# Mutating a minibinder against Sala_2376

The target is the UPF0178 protein Sala_2376 from Sphingopyxis alaskensis.

Target sequence: MSAPVILVDADACPVKEEIYRVAWRHGAKVKVVSNSRLRVPDHPLIERVVVSDGFDAADDWIAEAANAQSIVVTADILLADRALKAGASVLAPNGKPFTLASIGPAIATRAIMADLRAGMGEGVGGPPPFSKADRARFLQALDAALVRVKRGLA

Starting binder: SFSSDELELLMAKAYKSILDAVKSGDVGLYKDYKKNKEELKDYKKQLEKKMKEEGATSDEREQLRDVNIIVNGKKFQEKEKEFLDKYGKEVSQ

Folding the sequences together gives this model.
């Protein structure tokens, strides 16, 4: 049975340190994917994956690498859809899971919501603060996902 | 329970109803819109109650901010007015 692999969409991920902590506890490999040369810990489990500057290059790499032993961390709903269809578990940085059952409706809902919010545009809802509770929820969700993948239940 | 996915589904359902009503002139879809908007207001009230009694996560605080802005926002008001201006005599039947 292969070890679990965490695939990180790194350019906008606020929880990299949380990922490393959980990965080390579980003996899971982490692939940190970006189009830039990000600093990562010097550790056998942590791999930096540098992709081209092309739009979608990181998404394409992650979607092609994803499988049933993978956990993908991303806020990108279209990457999430591709990764789920490849058999991966997918978590947003705020700890919320994406699922095959919910992803299609969520994409359609996103389009309607974009139109709804377009008329409100300016000054509406600046980015919410990323709280201690958000980090705790992410840690718990990633830990649970790794346990599930190790058991072969994913 | 209170998730951003649930809130977005409720908001999208209400907005799609009024968009479809405006496009078609169907009074039944307009009535569906009014019902769906009331469901959204009820969700807001339940979330406010939960915050008062138990506190809220950052996700729940974001949800409440979004629903307050959107439910009272001009997008719903403008589409509702558009429907009533075009088809208002049919609603009174």

Every structure and outcome we discuss is a computed prediction, and none comes from an experiment.

(1) Our first candidate combines Asn36Leu in the binder's second helix with Val91Ile in its fourth. The starting binder has no reliable placement on the target, so we cannot say what either residue touches. If these mutations were made, binding would probably be about the same. The placement remains uncertain despite the added hydrophobicity, and the starting design stays as our baseline, the best design so far.

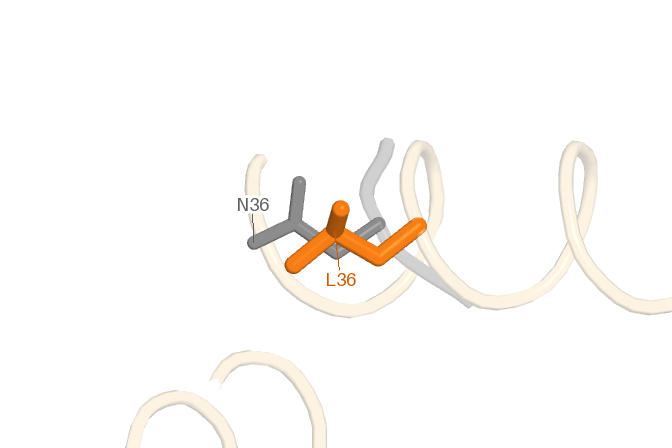
Asn36Leu, with no target residue near enough to draw; close-ups show the old side chain in gray, the new one in orange and target residues in blue. The close-ups each come from a single predicted structure, whose polar contacts are dashed; the description keeps to bonds found in a majority of the models.

(2) Next come Leu9Lys, Ala12Ser and Lys16Trp, all in helix 1 and again without known partners. Once they are introduced, the design becomes a weaker binder in the prediction. There is still no trustworthy docked structure, so contacts cannot tell us why.

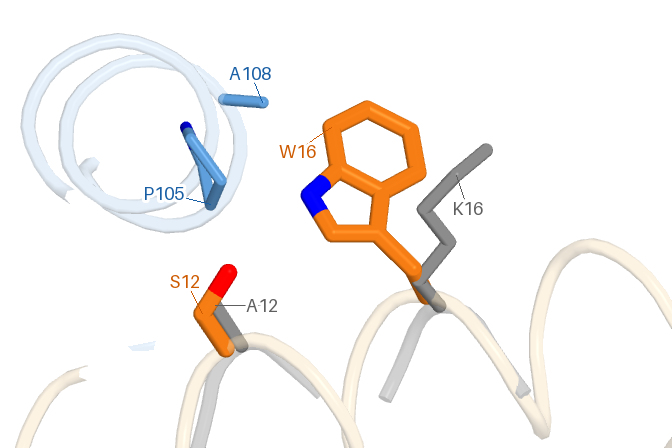
Ala12Ser and Lys16Trp near target Pro105 and Ala108, with the old binder overlaid on the new pose.

(3) Now take Lys16Leu alone, replacing that same unplaced lysine. In this variant, the binder's predicted hold on the target is far stronger. A well-defined complex appears, with Leu16 resting against target Ile112. A moderately sized hydrocarbon side chain probably suits that nonpolar neighbor better than a charged one does. This becomes the baseline.

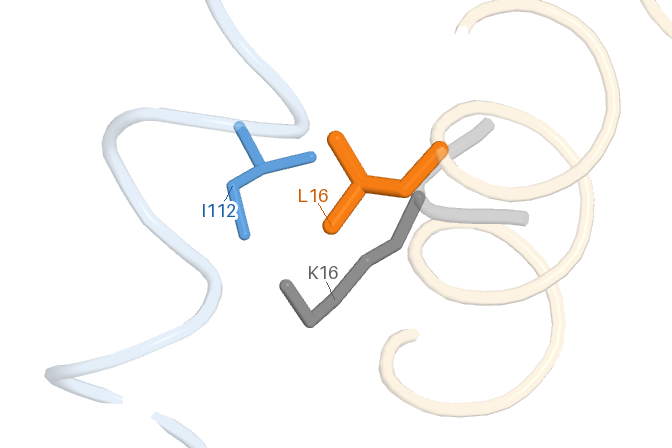
Lys16Leu beside target Ile112.

(4) This candidate carries Lys49Glu, Thr57Asn and Arg65Phe. Lys49 has no regular partner, the loop residue Thr57 lies against target Ala133 and Arg137, and Arg65 in helix 3 meets target Pro128 while hydrogen bonding to the backbone of Gly125 and Gly126. When introduced together, the mutations impair modelled binding. Asn57 only grazes target Asp134, and Phe65 lies against target Val124 and Gly125. A phenyl ring cannot replace arginine's hydrogen bonds, which may contribute, but the three effects are not separated.

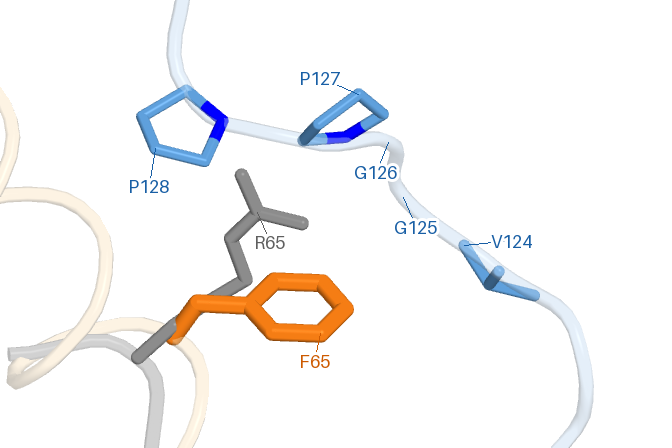
Arg65Phe alongside the target loop from Val124 to Pro128.

(5) Lys13Ser in helix 1 and Asn72Glu in helix 3 replace residues with no lasting target contact. Compared with the baseline, this binder shows essentially no change in predicted affinity. Neither new residue engages the target. Shifts elsewhere may offset each other: binder Asp5 loses its salt bridge to target Lys96, for instance, while binder Ser4 gains a hydrogen bond to it.

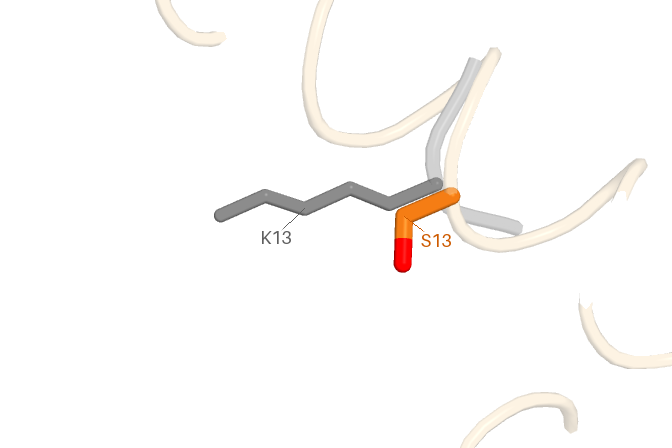
Lys13Ser, with no target residue close enough to show.

(6) Consider Met11Ile, at a helix 1 position that leans on target Met113. Adding it should make binding far weaker, according to the prediction. Ile11 keeps that partner and also reaches target Leu116, but binder Tyr15 loses its packing against target Asp115 and Met120. Swapping a flexible side chain for a branched one may unsettle its neighbors in this particular sequence.

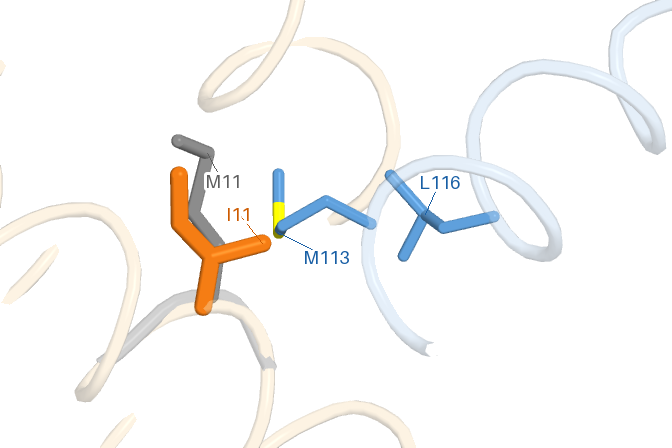
Met11Ile with target Met113 and Leu116.

(7) Leu7Ala in helix 1 comes with Glu48Ile in helix 2, and neither original residue consistently touches the target. If both mutations were made, binding would be expected to improve. The new residues also stay out of the interface, and binder Asp59 loses a hydrogen bond to target Asn94, so the contacts do not explain the gain. Both mutations join Lys16Leu in the baseline.

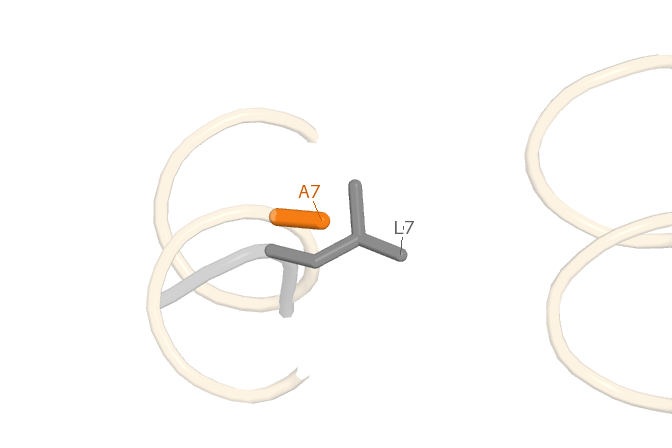
Leu7Ala, with no target residue in drawing range.

(8) Now we have Tyr15Leu, Arg65Glu and Ile69Ser. Tyr15 in helix 1 sits among target Ile112, Asp115, Leu116 and Met120, and hydrogen bonds to the aspartate. In helix 3, Arg65 engages target Gly126 and Pro128, and Ile69 covers target Leu116, Met120 and Gly121. With these mutations, the design is predicted to become a far weaker binder. It no longer docks reliably. Losing an aromatic ring, reversing a charge and removing hydrophobic bulk could each contribute.

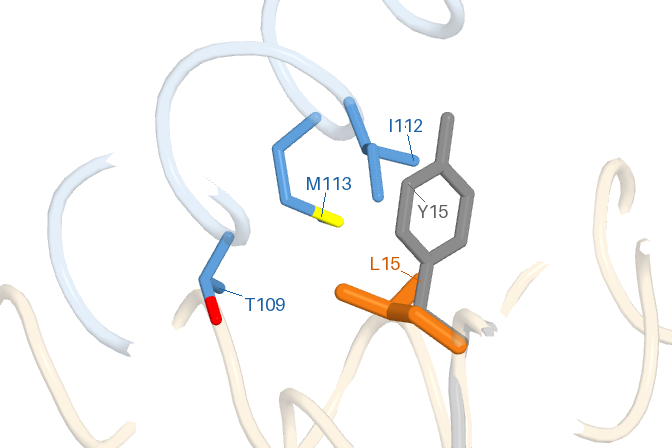
Tyr15Leu near target Thr109, Ile112 and Met113, with the old binder overlaid on the new pose.

(9) Phe2Leu changes a loop residue near the binder's amino terminus that has no stable target partner. In this variant, the computed hold on the target is about the same. Leu2 finds no partner either, which probably explains the indifference, and we keep the baseline.

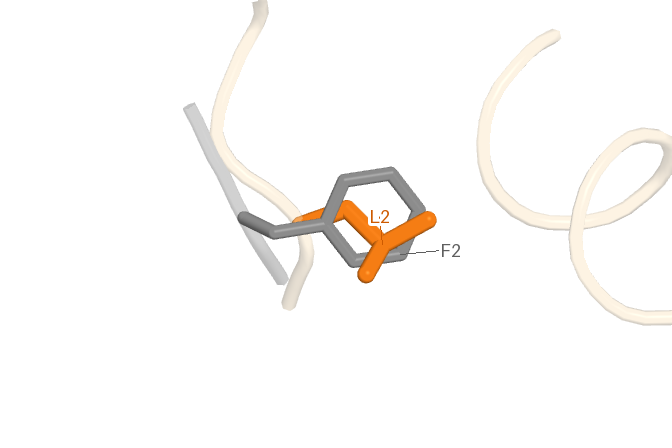
Phe2Leu, with no target residue near enough to appear.

(10) Next are Ser4Trp and Lys75Leu. Ser4 in helix 1 just brushes target Lys96, while Lys75 in helix 4 lies against target Met120 and hydrogen bonds to the backbone of Gly119. When introduced, the pair greatly impairs predicted binding. Trp4 now rests on target Lys96 and Leu75 still meets Met120, but the backbone bond is gone and binder Tyr15 loses touch with that methionine. Either the added bulk or the lost amine could be responsible.

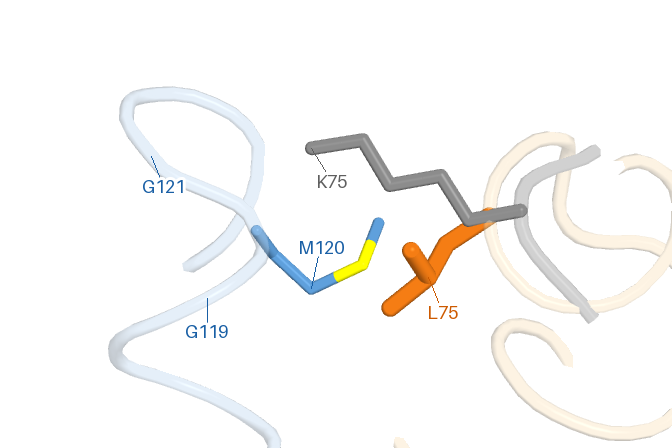
Lys75Leu with target Gly119, Met120 and Gly121.

(11) Met11Ile returns, now with Val22Leu further along helix 1. Met11 touches target Met113, while Val22 has no regular partner. Against the baseline, this binder shows no real change in predicted affinity. Ile11 keeps the Met113 contact, and binder Glu8 gains contacts with target Thr109 and Met113, while binder Ile70 leaves target Leu116. Isoleucine's earlier penalty therefore seems to depend on the surrounding sequence, which now differs at positions 7, 22 and 48. The baseline stays.

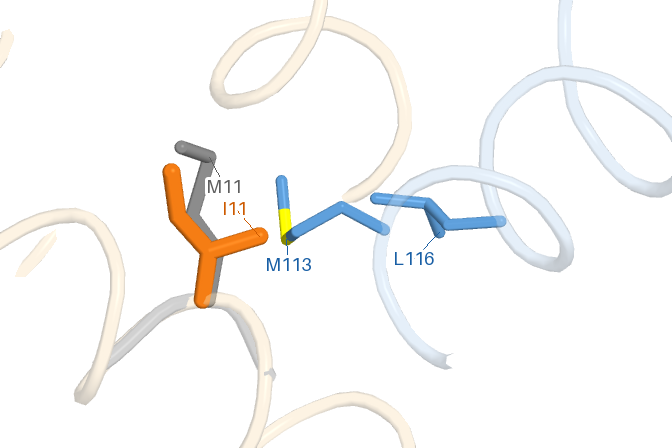
Met11Ile next to target Met113 and Leu116.

(12) This candidate combines Leu16Trp with Arg61Met and Asp66Gly in helix 3. Leu16 touches target Ile112, Arg61 touches target Pro128, and Asp66 meets target Met113 and forms a salt bridge with Arg117. Adding these mutations is expected to make binding far weaker. No dependable docking remains. Tryptophan may be too large here, and glycine both removes the salt bridge and tends to destabilize helices, but we cannot single out a cause.

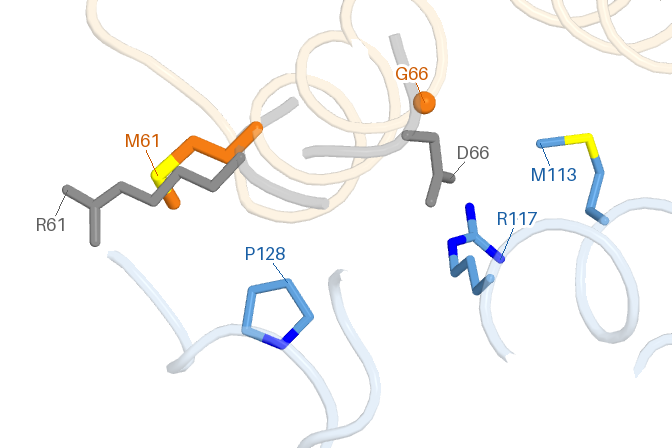
Asp66Gly and Arg61Met with target Met113, Arg117 and Pro128.

(13) Now Met11Ile, Lys13Ser and Val22Leu come together in helix 1. Of the old residues, only Met11 has a steady partner, target Met113. If all three mutations were made, predicted binding would improve slightly. Ile11 retains that contact, while Ser13 and Leu22 stay out of the interface. Binder Glu8 again picks up target Thr109 and Met113, and binder Glu62 gains packing against target Arg117. Only Lys13Ser distinguishes this from candidate 11, so any help it gives is probably small and indirect. All three enter the baseline.

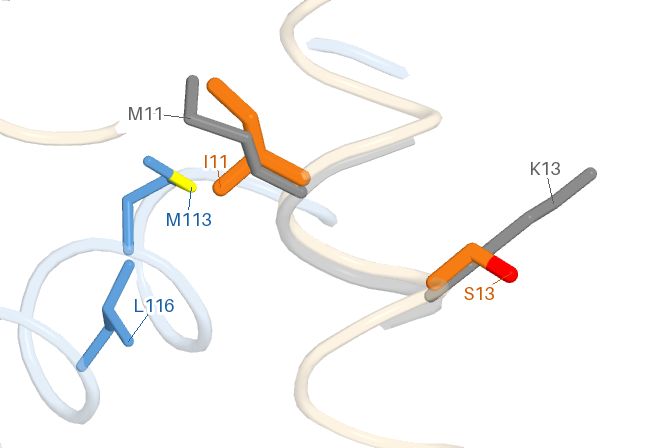
Met11Ile and Lys13Ser with target Met113 and Leu116.

(14) Ser4Gln replaces the serine that skims target Lys96. Once it is introduced, the modelled binder is neither appreciably tighter nor weaker. Gln4 makes only a glancing contact with target Arg137, suggesting that either polar residue contributes little at this edge. We keep serine.

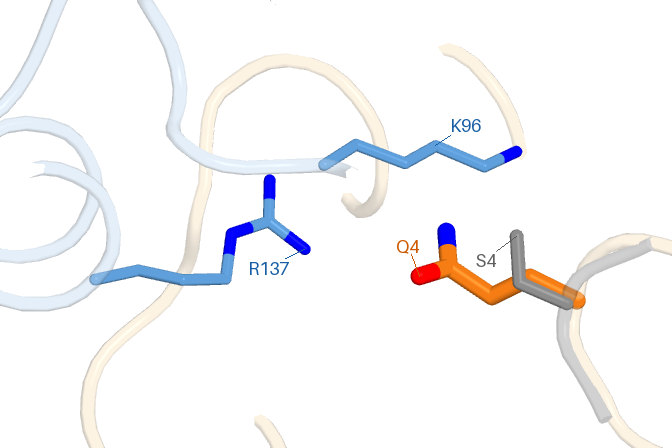
Ser4Gln with target Lys96 and Arg137.

(15) Take Ile11Tyr with Glu62Tyr. Ile11 meets target Met113, while Glu62 in helix 3 lies against target Arg117 and Pro128 and forms a salt bridge with the arginine. In this variant, the predicted hold is far weaker. The binder loses its defined placement. One or both rings may be too bulky for the interface, though neither is tested alone.

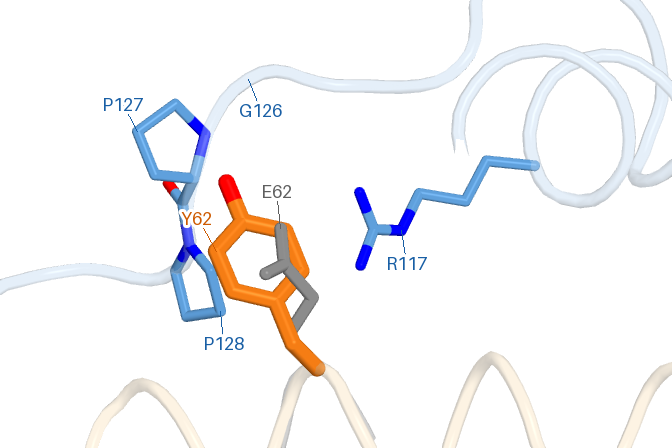
Glu62Tyr with target Arg117, Gly126, Pro127 and Pro128.

(16) Ile69Trp enlarges the residue lying over target Leu116, Met120 and Gly121. When introduced, it has little effect on computed binding. Trp69 covers target Leu116, Gly119 and Met120, while binder Tyr15 loses target Met120 and binder Lys75 loses its bond to target Gly119. The ring seems to fit by trading some contacts for others, and isoleucine stays.

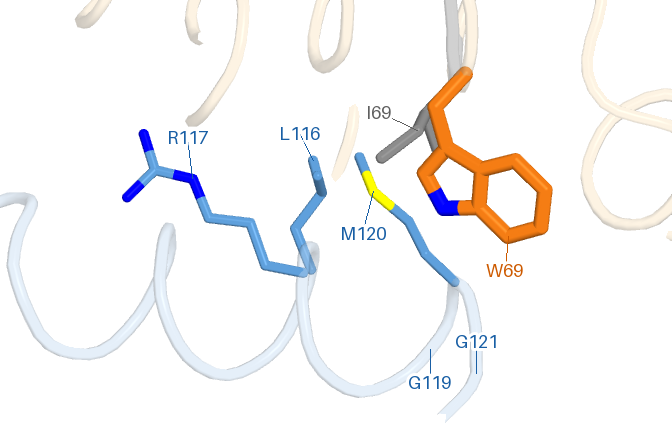
Ile69Trp among target Leu116, Arg117, Gly119, Met120 and Gly121.

(17) Arg65Lys changes the residue that hydrogen bonds to the backbone of target Gly126 and rests on Pro128. Compared with the baseline, this binder shows a slight loss of predicted affinity. Lys65 scarcely reaches that glycine. Since the charge is preserved, arginine's longer reach and broad hydrogen-bonding group probably make the difference.

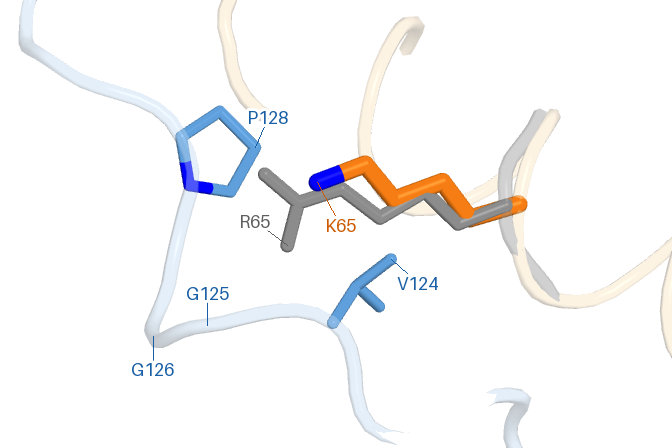
Arg65Lys beside target Val124, Gly125, Gly126 and Pro128.

(18) Here we pair Glu62Met with Lys75Thr. Glu62 has its salt bridge to target Arg117 and touches Pro128, while Lys75 engages target Gly119 and Met120. Adding the pair should leave predicted binding much as it is. Met62 still lies against both of glutamate's partners, and Thr75 only brushes the target. Neither the salt bridge nor the lysine's backbone bond appears essential, though opposing effects could be cancelling. The baseline stands.

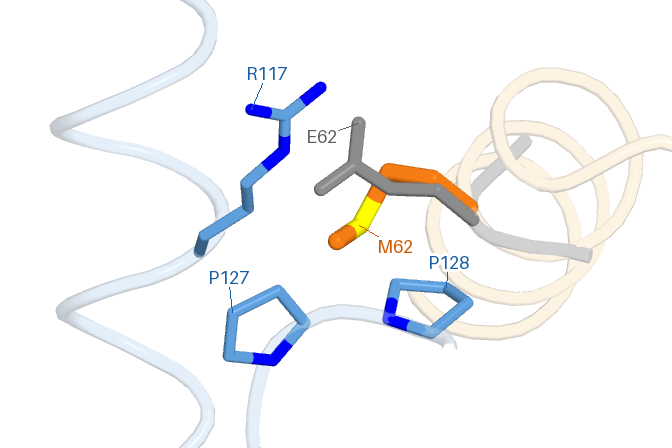
Glu62Met with target Arg117, Pro127 and Pro128.

The best design overall is candidate 13, which is predicted to bind far better than the start. It carries Leu7Ala, Met11Ile, Lys13Ser, Lys16Leu, Val22Leu and Glu48Ile.

Final binder: SFSSDEAELLIASAYLSILDALKSGDVGLYKDYKKNKEELKDYKKQLIKKMKEEGATSDEREQLRDVNIIVNGKKFQEKEKEFLDKYGKEVSQ

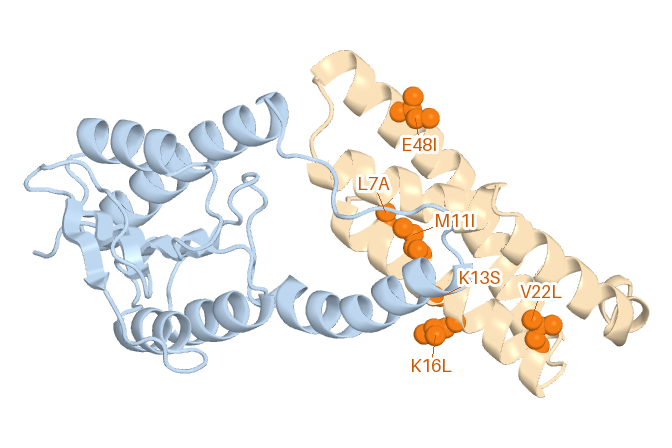
The final complex, with the target in pale blue, the binder in pale orange and side chains that differ from the start as orange spheres.

So what does this target want? The predictions favor nonpolar cover for its helical patch of Ile112, Met113, Leu116 and Met120. Leucine at binder position 16 is the clearest gain. Binder Ala12, Tyr15, Ile69 and Phe76 extend that cover, with the tyrosine also bonding to target Asp115. Position 69 tolerates tryptophan, and position 11 takes methionine or, in some sequences, isoleucine.

Around that patch, the favored design supplies polar partners. Binder Asp5 pairs with target Lys96, Asp59 with target Arg137, and Glu62 and Asp66 with target Arg117, although methionine at 62 is tolerated alongside Lys75Thr. Binder Glu8 and Ser58 hydrogen bond to target Thr109 and Asp134, respectively. For the backbone of the target's glycine-rich loop, arginine is the preferred residue at binder position 65.

The predictions argue against lysine at binder position 16. Less certainly, because the mutations come in groups, they also disfavor tryptophan at 16, tyrosines at 11 and 62, Ser4Trp with Lys75Leu, and giving up the side chains of Tyr15, Asp66 or Ile69.